# Reading a minibinder's interface with ferredoxin

Our target is a ferredoxin, a small iron-sulfur electron carrier, from the red algal group Rhodymeniophycidae.

The target sequence: MRVYDVEIQLYGETHMIPIDEDLTLLEGIEEFGLEVLYSCRAGVCMTCAAKILAGDVDLGAASITDDLKDQGYVLTCSGFPRSEGIKLEMNHFDDAYEKQYGQFENDN

Our starting design, an 82-residue minibinder: PSLEQERRRPMRKFFRLAKKLLNKWRNMSLDEVADKLLEHPELINPFRHVLMFPEESGFSEDELRRVREIVEHYRRVVAAQQ

The predicted pose of the binder on its target:
Amino acid sequence: MRVYDVEIQLYGETHMIPIDEDLTLLEGIEEFGLEVLYSCRAGVCMTCAAKILAGDVDLGAASITDDLKDQGYVLTCSGFPRSEGIKLEMNHFDDAYEKQYGQFENDN
Amino acid sequence: PSLEQERRRPMRKFFRLAKKLLNKWRNMSLDEVADKLLEHPELINPFRHVLMFPEESGFSEDELRRVREIVEHYRRVVAAQQ
């Protein structure tokens, strides 16, 4: 069973945390004791969105567009660590939401 | 600031989007709504979110019933395209 050290940037602080390859990123961060935002835990609502700055992550069954996947977004409730050297920047709901849904909110 | 308060803003945005789409499509048949969802599949997610948190959504029973119909019909449409 592999365990990866993941660098987490959260509220202006950097944490190095060990995450088992079988845990979602969210589960690993919670096990370490950090306070993270989530809601649905099912890859739907994007509250847990983070941005991959480095490393490889299995995105899982996240319901985000290919465009967001290509830009390095992950829903931490459904993503799994898959390499050493992962760096995640937490709390990317607002920009992920605007990119995926912004065109649908701007009707007058 | 509490975690509950910080979770509420994203939830409210998703509920608001779902309500907007439901109102925009209120006079469409389920087939017409499914066609819109096929063009923009990510738009199913606000409706799925409402059904996960129906009491927090503020949707009426009539609105919830239509959301269920939309999601169920779209699922059947997608399954038929395999």
């Amino acid at each position: 069973m592999r365990v990866y050290d993941v660098e987490i940037q959260l509220y202006g602080e950097t944490h190095m945390i060990p995450i088992d390859e079988d845990l979602t990123l969210l589960e690993g961060i919670e096990e370490f004791g950090l306070e993270v935002l989530y809601s649905c835990r099912a890859g739907v609502c994007m509250t847990c969105a983070a941005k991959i700055l480095a490393g490889d992550v299995d995105l899982g069954a996240a319901s985000i567009t290919d465009d967001l996947k290509d830009q390095g977004y992950v829903l931490t409730c459904s993503g799994f660590p898959r390499s050493e050297g992962i760096k995640l920047e937490m709390n990317h709901f607002d920009d992920a939401y605007e990119k995926q849904y912004g065109q649908f909110e701007n009707d007058n | 600031p509490s975690l509950e308060q910080e979770r509420r803003r994203p939830m409210r945005k998703f509920f608001r989007l779902a309500k907007k789409l439901l109102n925009k499509w209120r006079n469409m048949s389920l087939d017409e709504v499914a066609d819109k969802l096929l063009e923009h599949p990510e738009l199913i997610n606000p409706f799925r979110h409402v059904l996960m948190f129906p009491e927090e959504s503020g949707f009426s029973e009539d609105e919830l019933r239509r959301v269920r119909e939309i999601v169920e019909h779209y699922r059947r449409v997608v399954a038929a395209q395999q």

The binder rests on two helices. Helix 1 runs from the target's loop around L37, past C45 and T47, and along a target helix bearing F93, Y97, Y101 and F104. Helix 3 lies against the target's V44, S63, T65 and Y101. Every structure and every change in binding here comes from computation, with nothing measured. Each mutant is built on the running best and compared with it.

## Along helix 1

We begin with K to N at position 20. The lysine lies against target E105 and hydrogen-bonds to its backbone. Carrying this swap, the binder is predicted to bind like the running best, so we keep lysine. Asparagine makes no lasting contact, which suggests this bond at the rim contributes little.

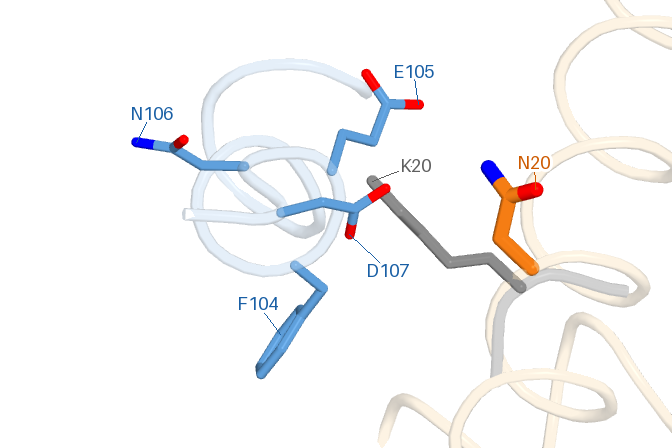
K to N at position 20 near target F104, E105, N106 and D107, with the old side chain gray, the new one orange and target residues blue. These views use one predicted model apiece and draw its polar contacts as dashes; some don't hold up in repeat predictions, and the text doesn't count them.

Next is F to L at position 14, where the phenylalanine sits against target C45, Y97 and Y101. The predicted outcome for engagement of the target is an improvement, and we carry leucine forward. It keeps C45 and Y97 while giving up Y101. A smaller, flexible hydrophobic side chain may fit here more comfortably than a rigid ring.

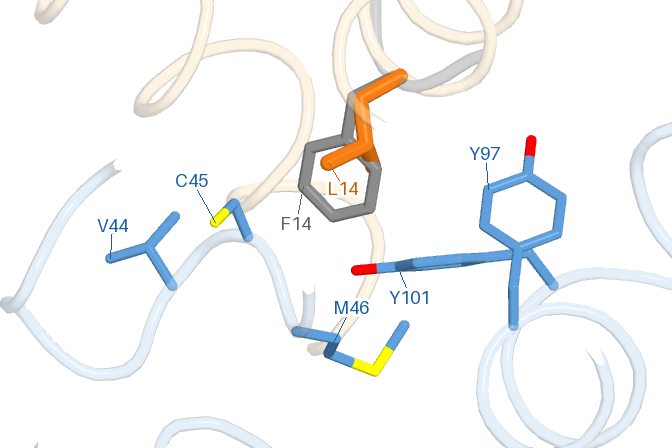
F to L at position 14, among target V44, C45, Y97 and Y101.

Now R to Q at position 16, whose arginine only grazes target E105. This swap on the target: a probable wash, by prediction, and we leave it behind. Glutamine has no stable partner, and nearby binder L14 trades target C45 for F93. The arginine's charge apparently does little for the interface.

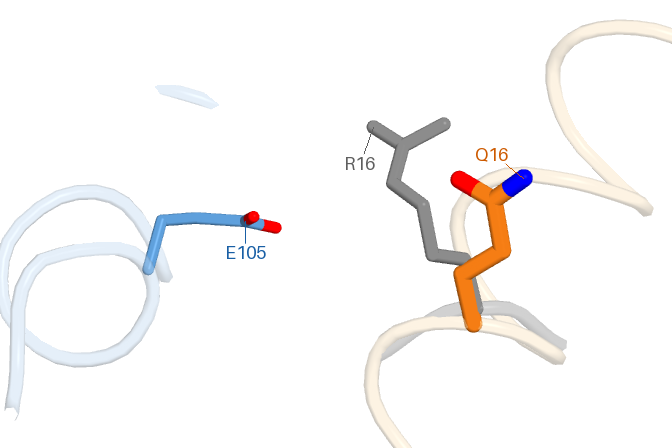
R to Q at position 16, beside target E105.

Take P to Q at position 10, where proline rests on target T47 and F93. Its predicted standing against the running best: it outperforms it, and glutamine stays. The new residue touches only F93, and binder E6 now lies near the like-charged target D94. Those contacts don't explain the gain; removing a proline may let the helix settle more naturally.

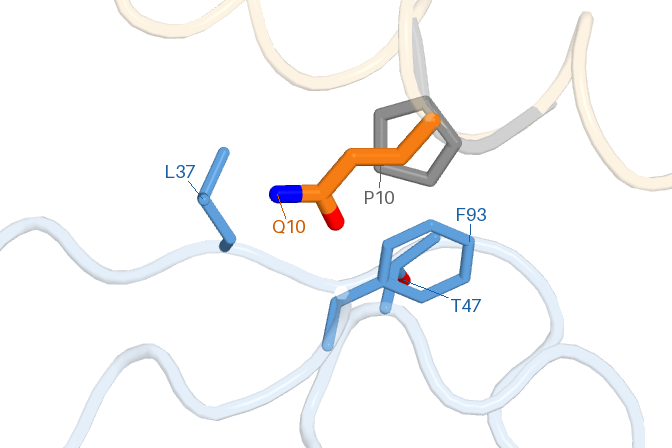
P to Q at position 10, with target L37, T47 and F93.

## Helix 4, then helix 3

E to K at position 61 reverses a charge on helix 4, at a residue with no regular target contact. Carrying it, the binder is expected to bind like the running best, so glutamate remains. Lysine finds no partner either, and the site is probably too distant for its charge to matter.

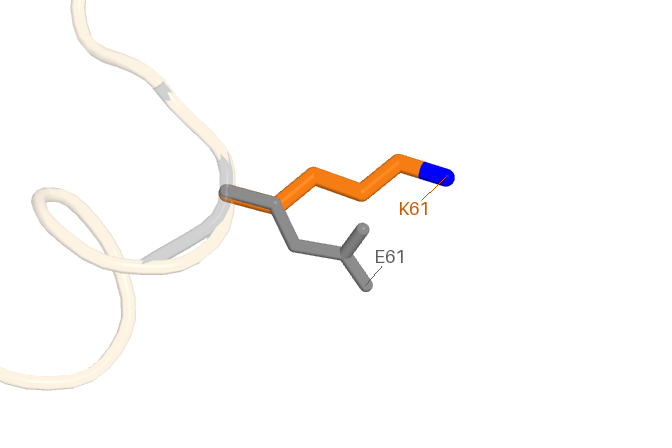
E to K at position 61, with no target residue close enough to draw.

This mutant combines E to V at position 42, R to M at position 48 and H to A at position 49. The glutamate lies against target T65, Q100, Y101 and F104, with a backbone hydrogen bond to Y101. The arginine touches target V44 and bonds to S63, and the histidine touches target C45. The computed outcome is an improvement, and all three go forward.

Valine keeps the backbone bond and trades F104 for target I64. Methionine holds V44 without the S63 bond, and alanine just brushes V44. Elsewhere, binder M11 gains target C45 and T47, and binder K24 pairs with target D107. Uncharged side chains plausibly cost less to bury on this largely nonpolar patch, but we cannot credit any one swap.

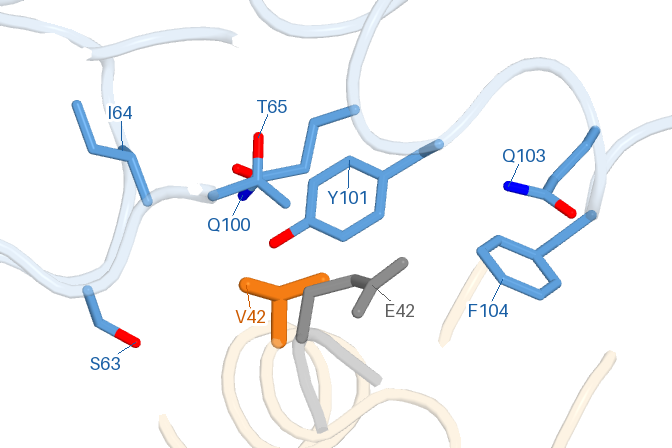
E to V at position 42, facing target I64, T65, Q100, Y101 and F104.

Next door is L to V at position 43, where leucine spans target Y101 and F104. This swap on the target: a predicted wash, so leucine stays. The shorter valine reaches only F104, which suggests that touching Y101 from here is optional.

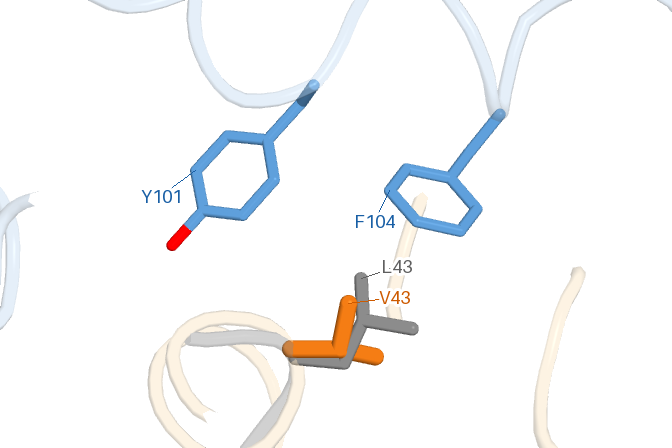
L to V at position 43, with target Y101 and F104.

## The edges of the interface

Here we have K to I at position 20, K to R at position 24 and F to I at position 53. K20 bonds to the backbone of target E105, K24 forms a salt bridge with target D107, and F53 covers target S39 and C40. The set's computed standing: it matches the running best, and we pass on it. Arginine keeps the salt bridge and adds a bond to target F104's backbone, while both isoleucines have little or no contact. Binder M52 picks up C40, so gains may offset losses.

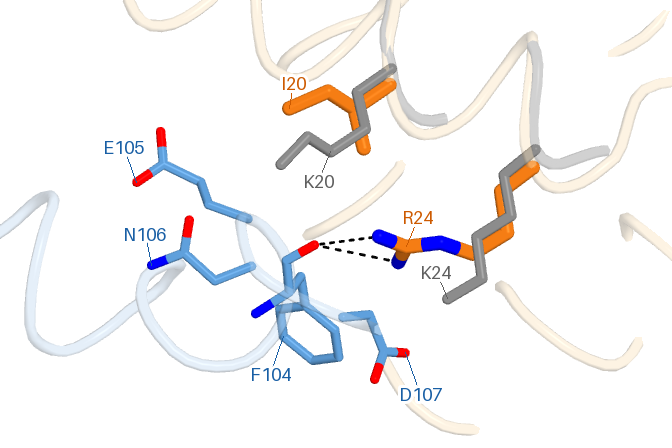
K to R at position 24 and K to I at position 20, near target F104, E105 and D107.

At the start of helix 1 comes L to S at position 3. The leucine leans on target E35 and L37. Carrying serine, the binder is predicted to bind about as well as the running best, which we keep. Serine scarcely reaches L37, so this peripheral packing seems dispensable.

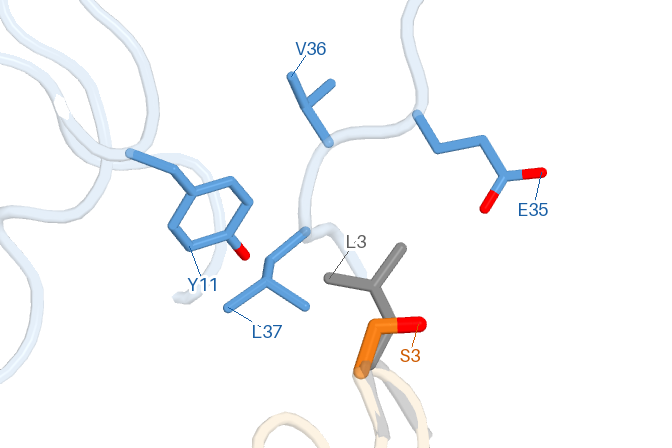
L to S at position 3, near target Y11, E35 and L37.

## Helix 1 against the target's cysteine-bearing loop

Consider M to F at position 11. The methionine nestles against target S39, C45 and T47. The predicted outcome for engagement is a loss, and methionine stays. Phenylalanine touches the same residues, but other binder contacts shift: R7 loses its bond to target S39, F53 leaves S39, and M52 moves from target V44 to C40. The stiff ring may push apart surfaces that a pliable chain lets close.

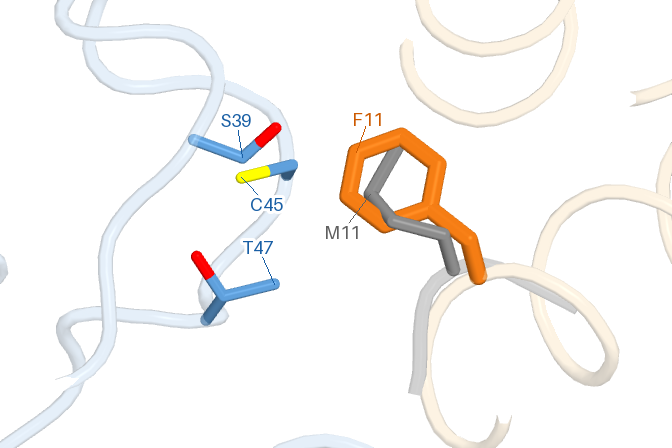
M to F at position 11, against target S39, C45 and T47.

Now we combine L to I at position 14, M to L at position 28 and E to Q at position 32. Only the leucine has regular target contacts, with C45 and Y97. These swaps on the target: a probable wash in the prediction, and none is kept. Isoleucine holds C45 and trades Y97 for target F93, while the other two stay clear. Position 14 seems to accept either isomer.

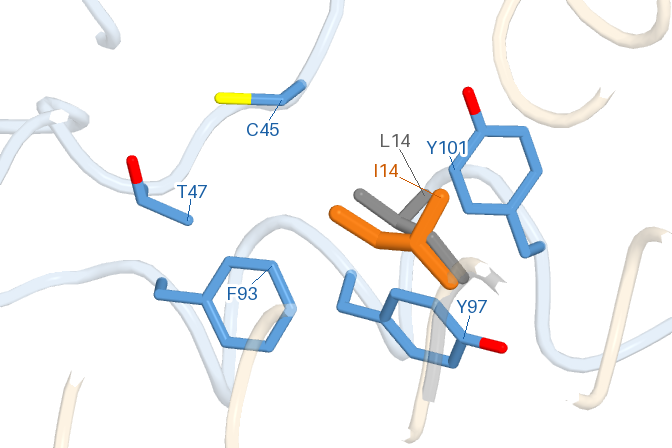
L to I at position 14, with target C45, F93 and Y97.

Then come Q to R at position 10, L to T at position 17 and L to I at position 43. Q10 touches target F93, L17 touches target Y101, and L43 touches both Y101 and F104. The set's predicted standing: it underperforms the running best and is dropped. Arginine adds packing on target L37 and T47 and bonds to N91 and T47's backbone. Threonine bonds to target Y97 and E105, but both it and isoleucine leave Y101. New hydrogen bonds may not repay the cost of burying polar groups and losing that packing.

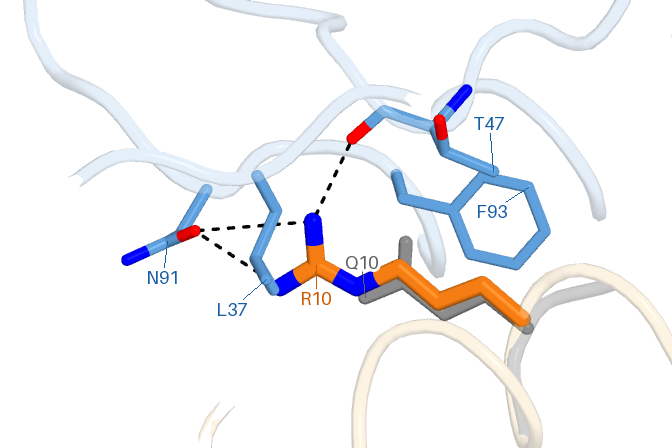
Q to R at position 10, among target L37, T47, N91 and F93.

Next is E to D at position 6, where glutamate touches target L37 and sits near the negative D94. Carrying aspartate, the binder is expected to bind like the running best, so nothing changes. The shorter side chain keeps L37 and is no longer close to D94, suggesting that the repulsion costs little.

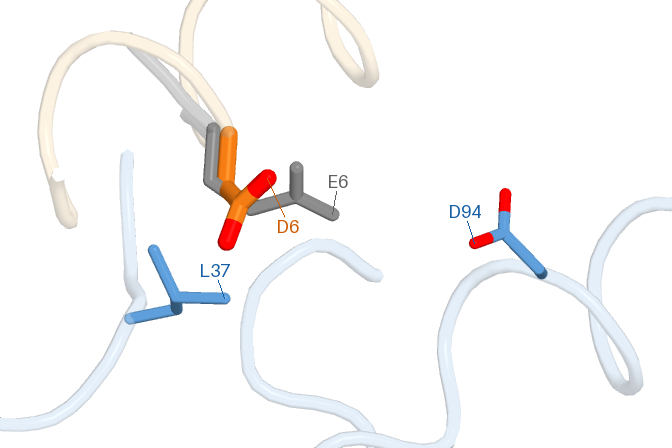
E to D at position 6, with target L37 and D94.

## Around the target's Y101 and S39

Back on helix 3, we try P to R at position 46, where proline rests on target Y101. The computed outcome is a loss, and proline remains. Arginine still touches Y101 and bonds to it and to target V44's backbone. However, binder N45 loses hydrogen bonds to target S63 and Y101, and binder V42 leaves target I64. The long, charged side chain probably disrupts its neighbours.

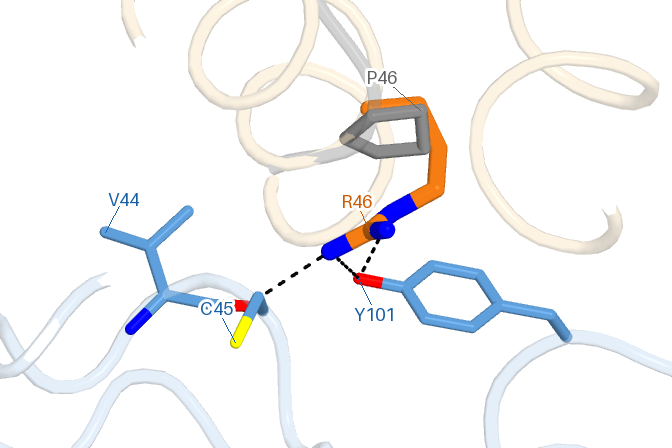
P to R at position 46, with target V44, C45 and Y101.

This mutant has R to K at position 7, R to H at position 9 and N to Q at position 45. R7 bonds to target S39, and R9 pairs with target D94. N45 touches target V44 and bonds to S63 and Y101. These swaps on the target: a probable impairment, as modelled, so we discard them. Lysine touches S39 without bonding, histidine loses the salt bridge, and glutamine retains only S63. Similar chemistry may not supply the same geometry, though we cannot tell which swap matters.

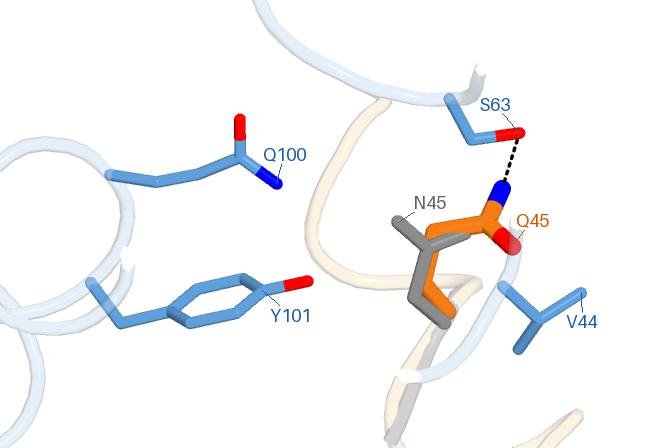
N to Q at position 45, among target V44, S63, Q100 and Y101.

Now take R to Y at position 7, Q to F at position 10 and F to P at position 53. The old residues meet target S39, F93, and S39 with C40, respectively. The set's predicted standing: it falls far below the running best and is set aside. Tyrosine lands on target Y38 and T47, phenylalanine spreads across target M46, T47, F93 and Y97, and proline loses contact. Binder M11 comes off S39 and T47, and binder K13 off F93. The new rings may wedge helix 1 out of place.

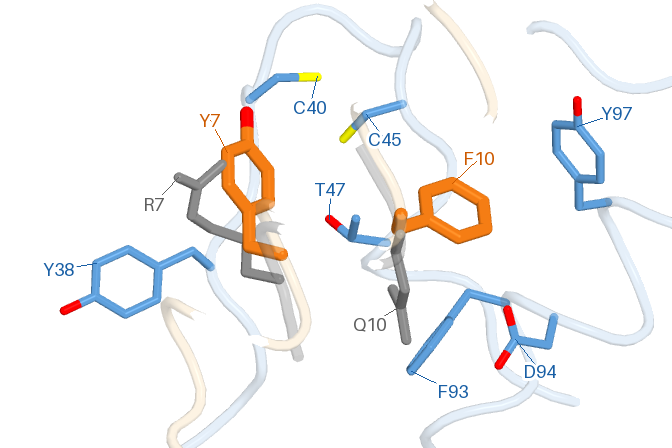
Q to F at position 10 and R to Y at position 7, with target Y38, T47, F93 and Y97.

Next are L to V at position 14, V to H at position 42 and F to W at position 53. L14 touches target C45 and Y97, V42 sits among target I64, T65, Q100 and Y101, and F53 covers target S39 and C40. Carrying these swaps, the binder is predicted to bind worse than the running best, which stands. Valine reaches only target F93, histidine trades packing on Y101 for target S63, and tryptophan keeps only S39. Lost nonpolar packing is a plausible cause.

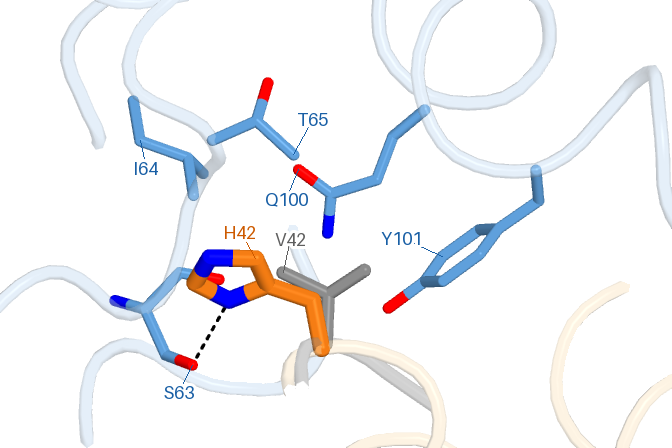
V to H at position 42, among target S63, I64, T65, Q100 and Y101.

We turn to H to F at position 40, L to M at position 43 and P to V at position 46. H40 touches target F104, P46 touches target Y101, and L43 touches both. The predicted outcome is no change, and we keep the running best. Phenylalanine and methionine lie on F104 and valine on Y101, while binder K24 loses its salt bridge. This aromatic surface seems to tolerate varied hydrophobic partners.

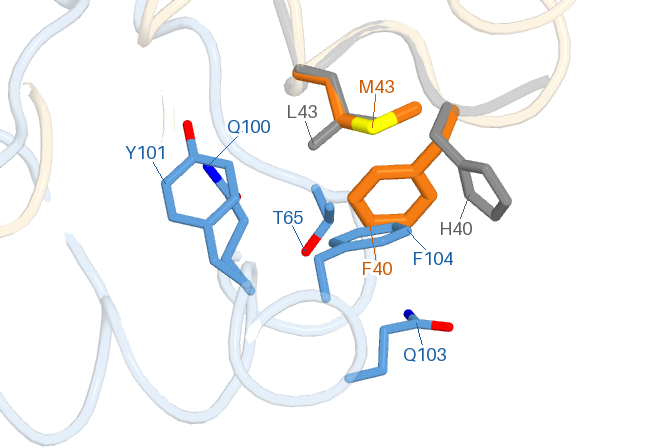
H to F at position 40 and L to M at position 43, near target Y101 and F104.

On helix 1, we combine E to P at position 6, R to L at position 7 and M to D at position 11. E6 touches target L37, R7 bonds to target S39, and M11 lies against target S39, C45 and T47. These swaps on the target: a large predicted impairment, and we drop them. Proline and leucine lose contact, and aspartate offers only a bond to S39. Binder L3 lifts off, and binder K13 loses its salt bridge to target D94. A helix-disrupting proline and a charge in a nonpolar site could both contribute.

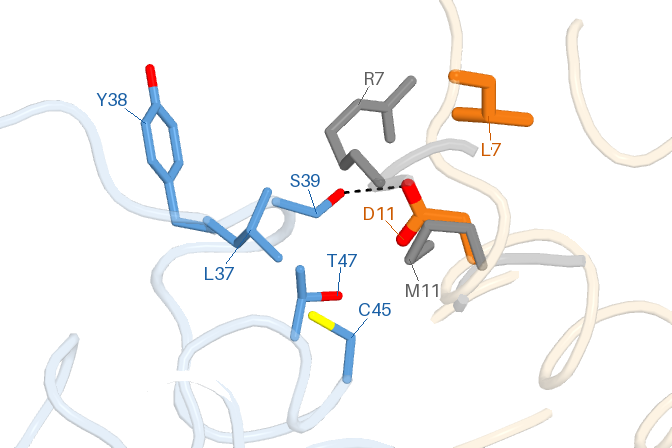
M to D at position 11 and R to L at position 7, near target L37, S39, C45 and T47.

## What this target asks of a binder

The best design overall carries P to Q at position 10, F to L at position 14, E to V at position 42, R to M at position 48 and H to A at position 49. It is predicted to bind far better than the start, with a confidently modelled interface.

Its sequence: PSLEQERRRQMRKLFRLAKKLLNKWRNMSLDEVADKLLEHPVLINPFMAVLMFPEESGFSEDELRRVREIVEHYRRVVAAQQ

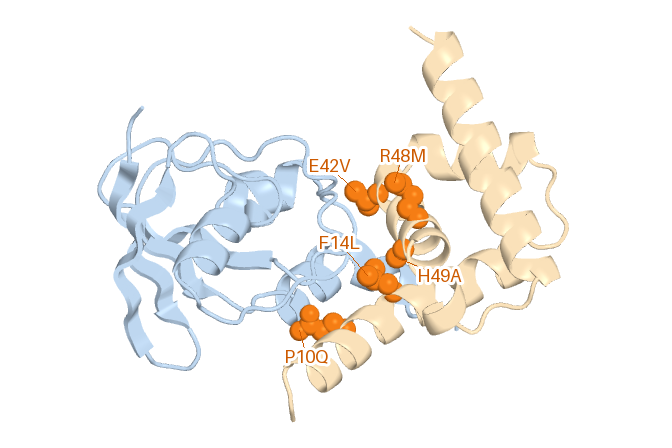
The final complex, with the target pale blue, the binder pale orange and the side chains that differ from the start as orange spheres.

On helix 1, the predictions favor medium-sized hydrophobic residues against target C45: methionine at binder position 11, and leucine or perhaps isoleucine at 14. Phenylalanine does worse at both. At position 10, glutamine is favored over proline.

On helix 3, they favor V42, M48 and A49 as a set, with proline, or perhaps valine, at 46 and a hydrophobic residue at 43 against target F104. It looks prudent to preserve the binder's R7, R9, L17 and N45, although each is only changed alongside other swaps. Positions 3, 16, 20 and 61 appear forgiving.

The predictions argue against arginine at 46 and, less directly, against bulky rings at 7 and 10, a charge at 11, or proline early in helix 1. Above all, they disfavor adding contacts that displace the neighbouring ones.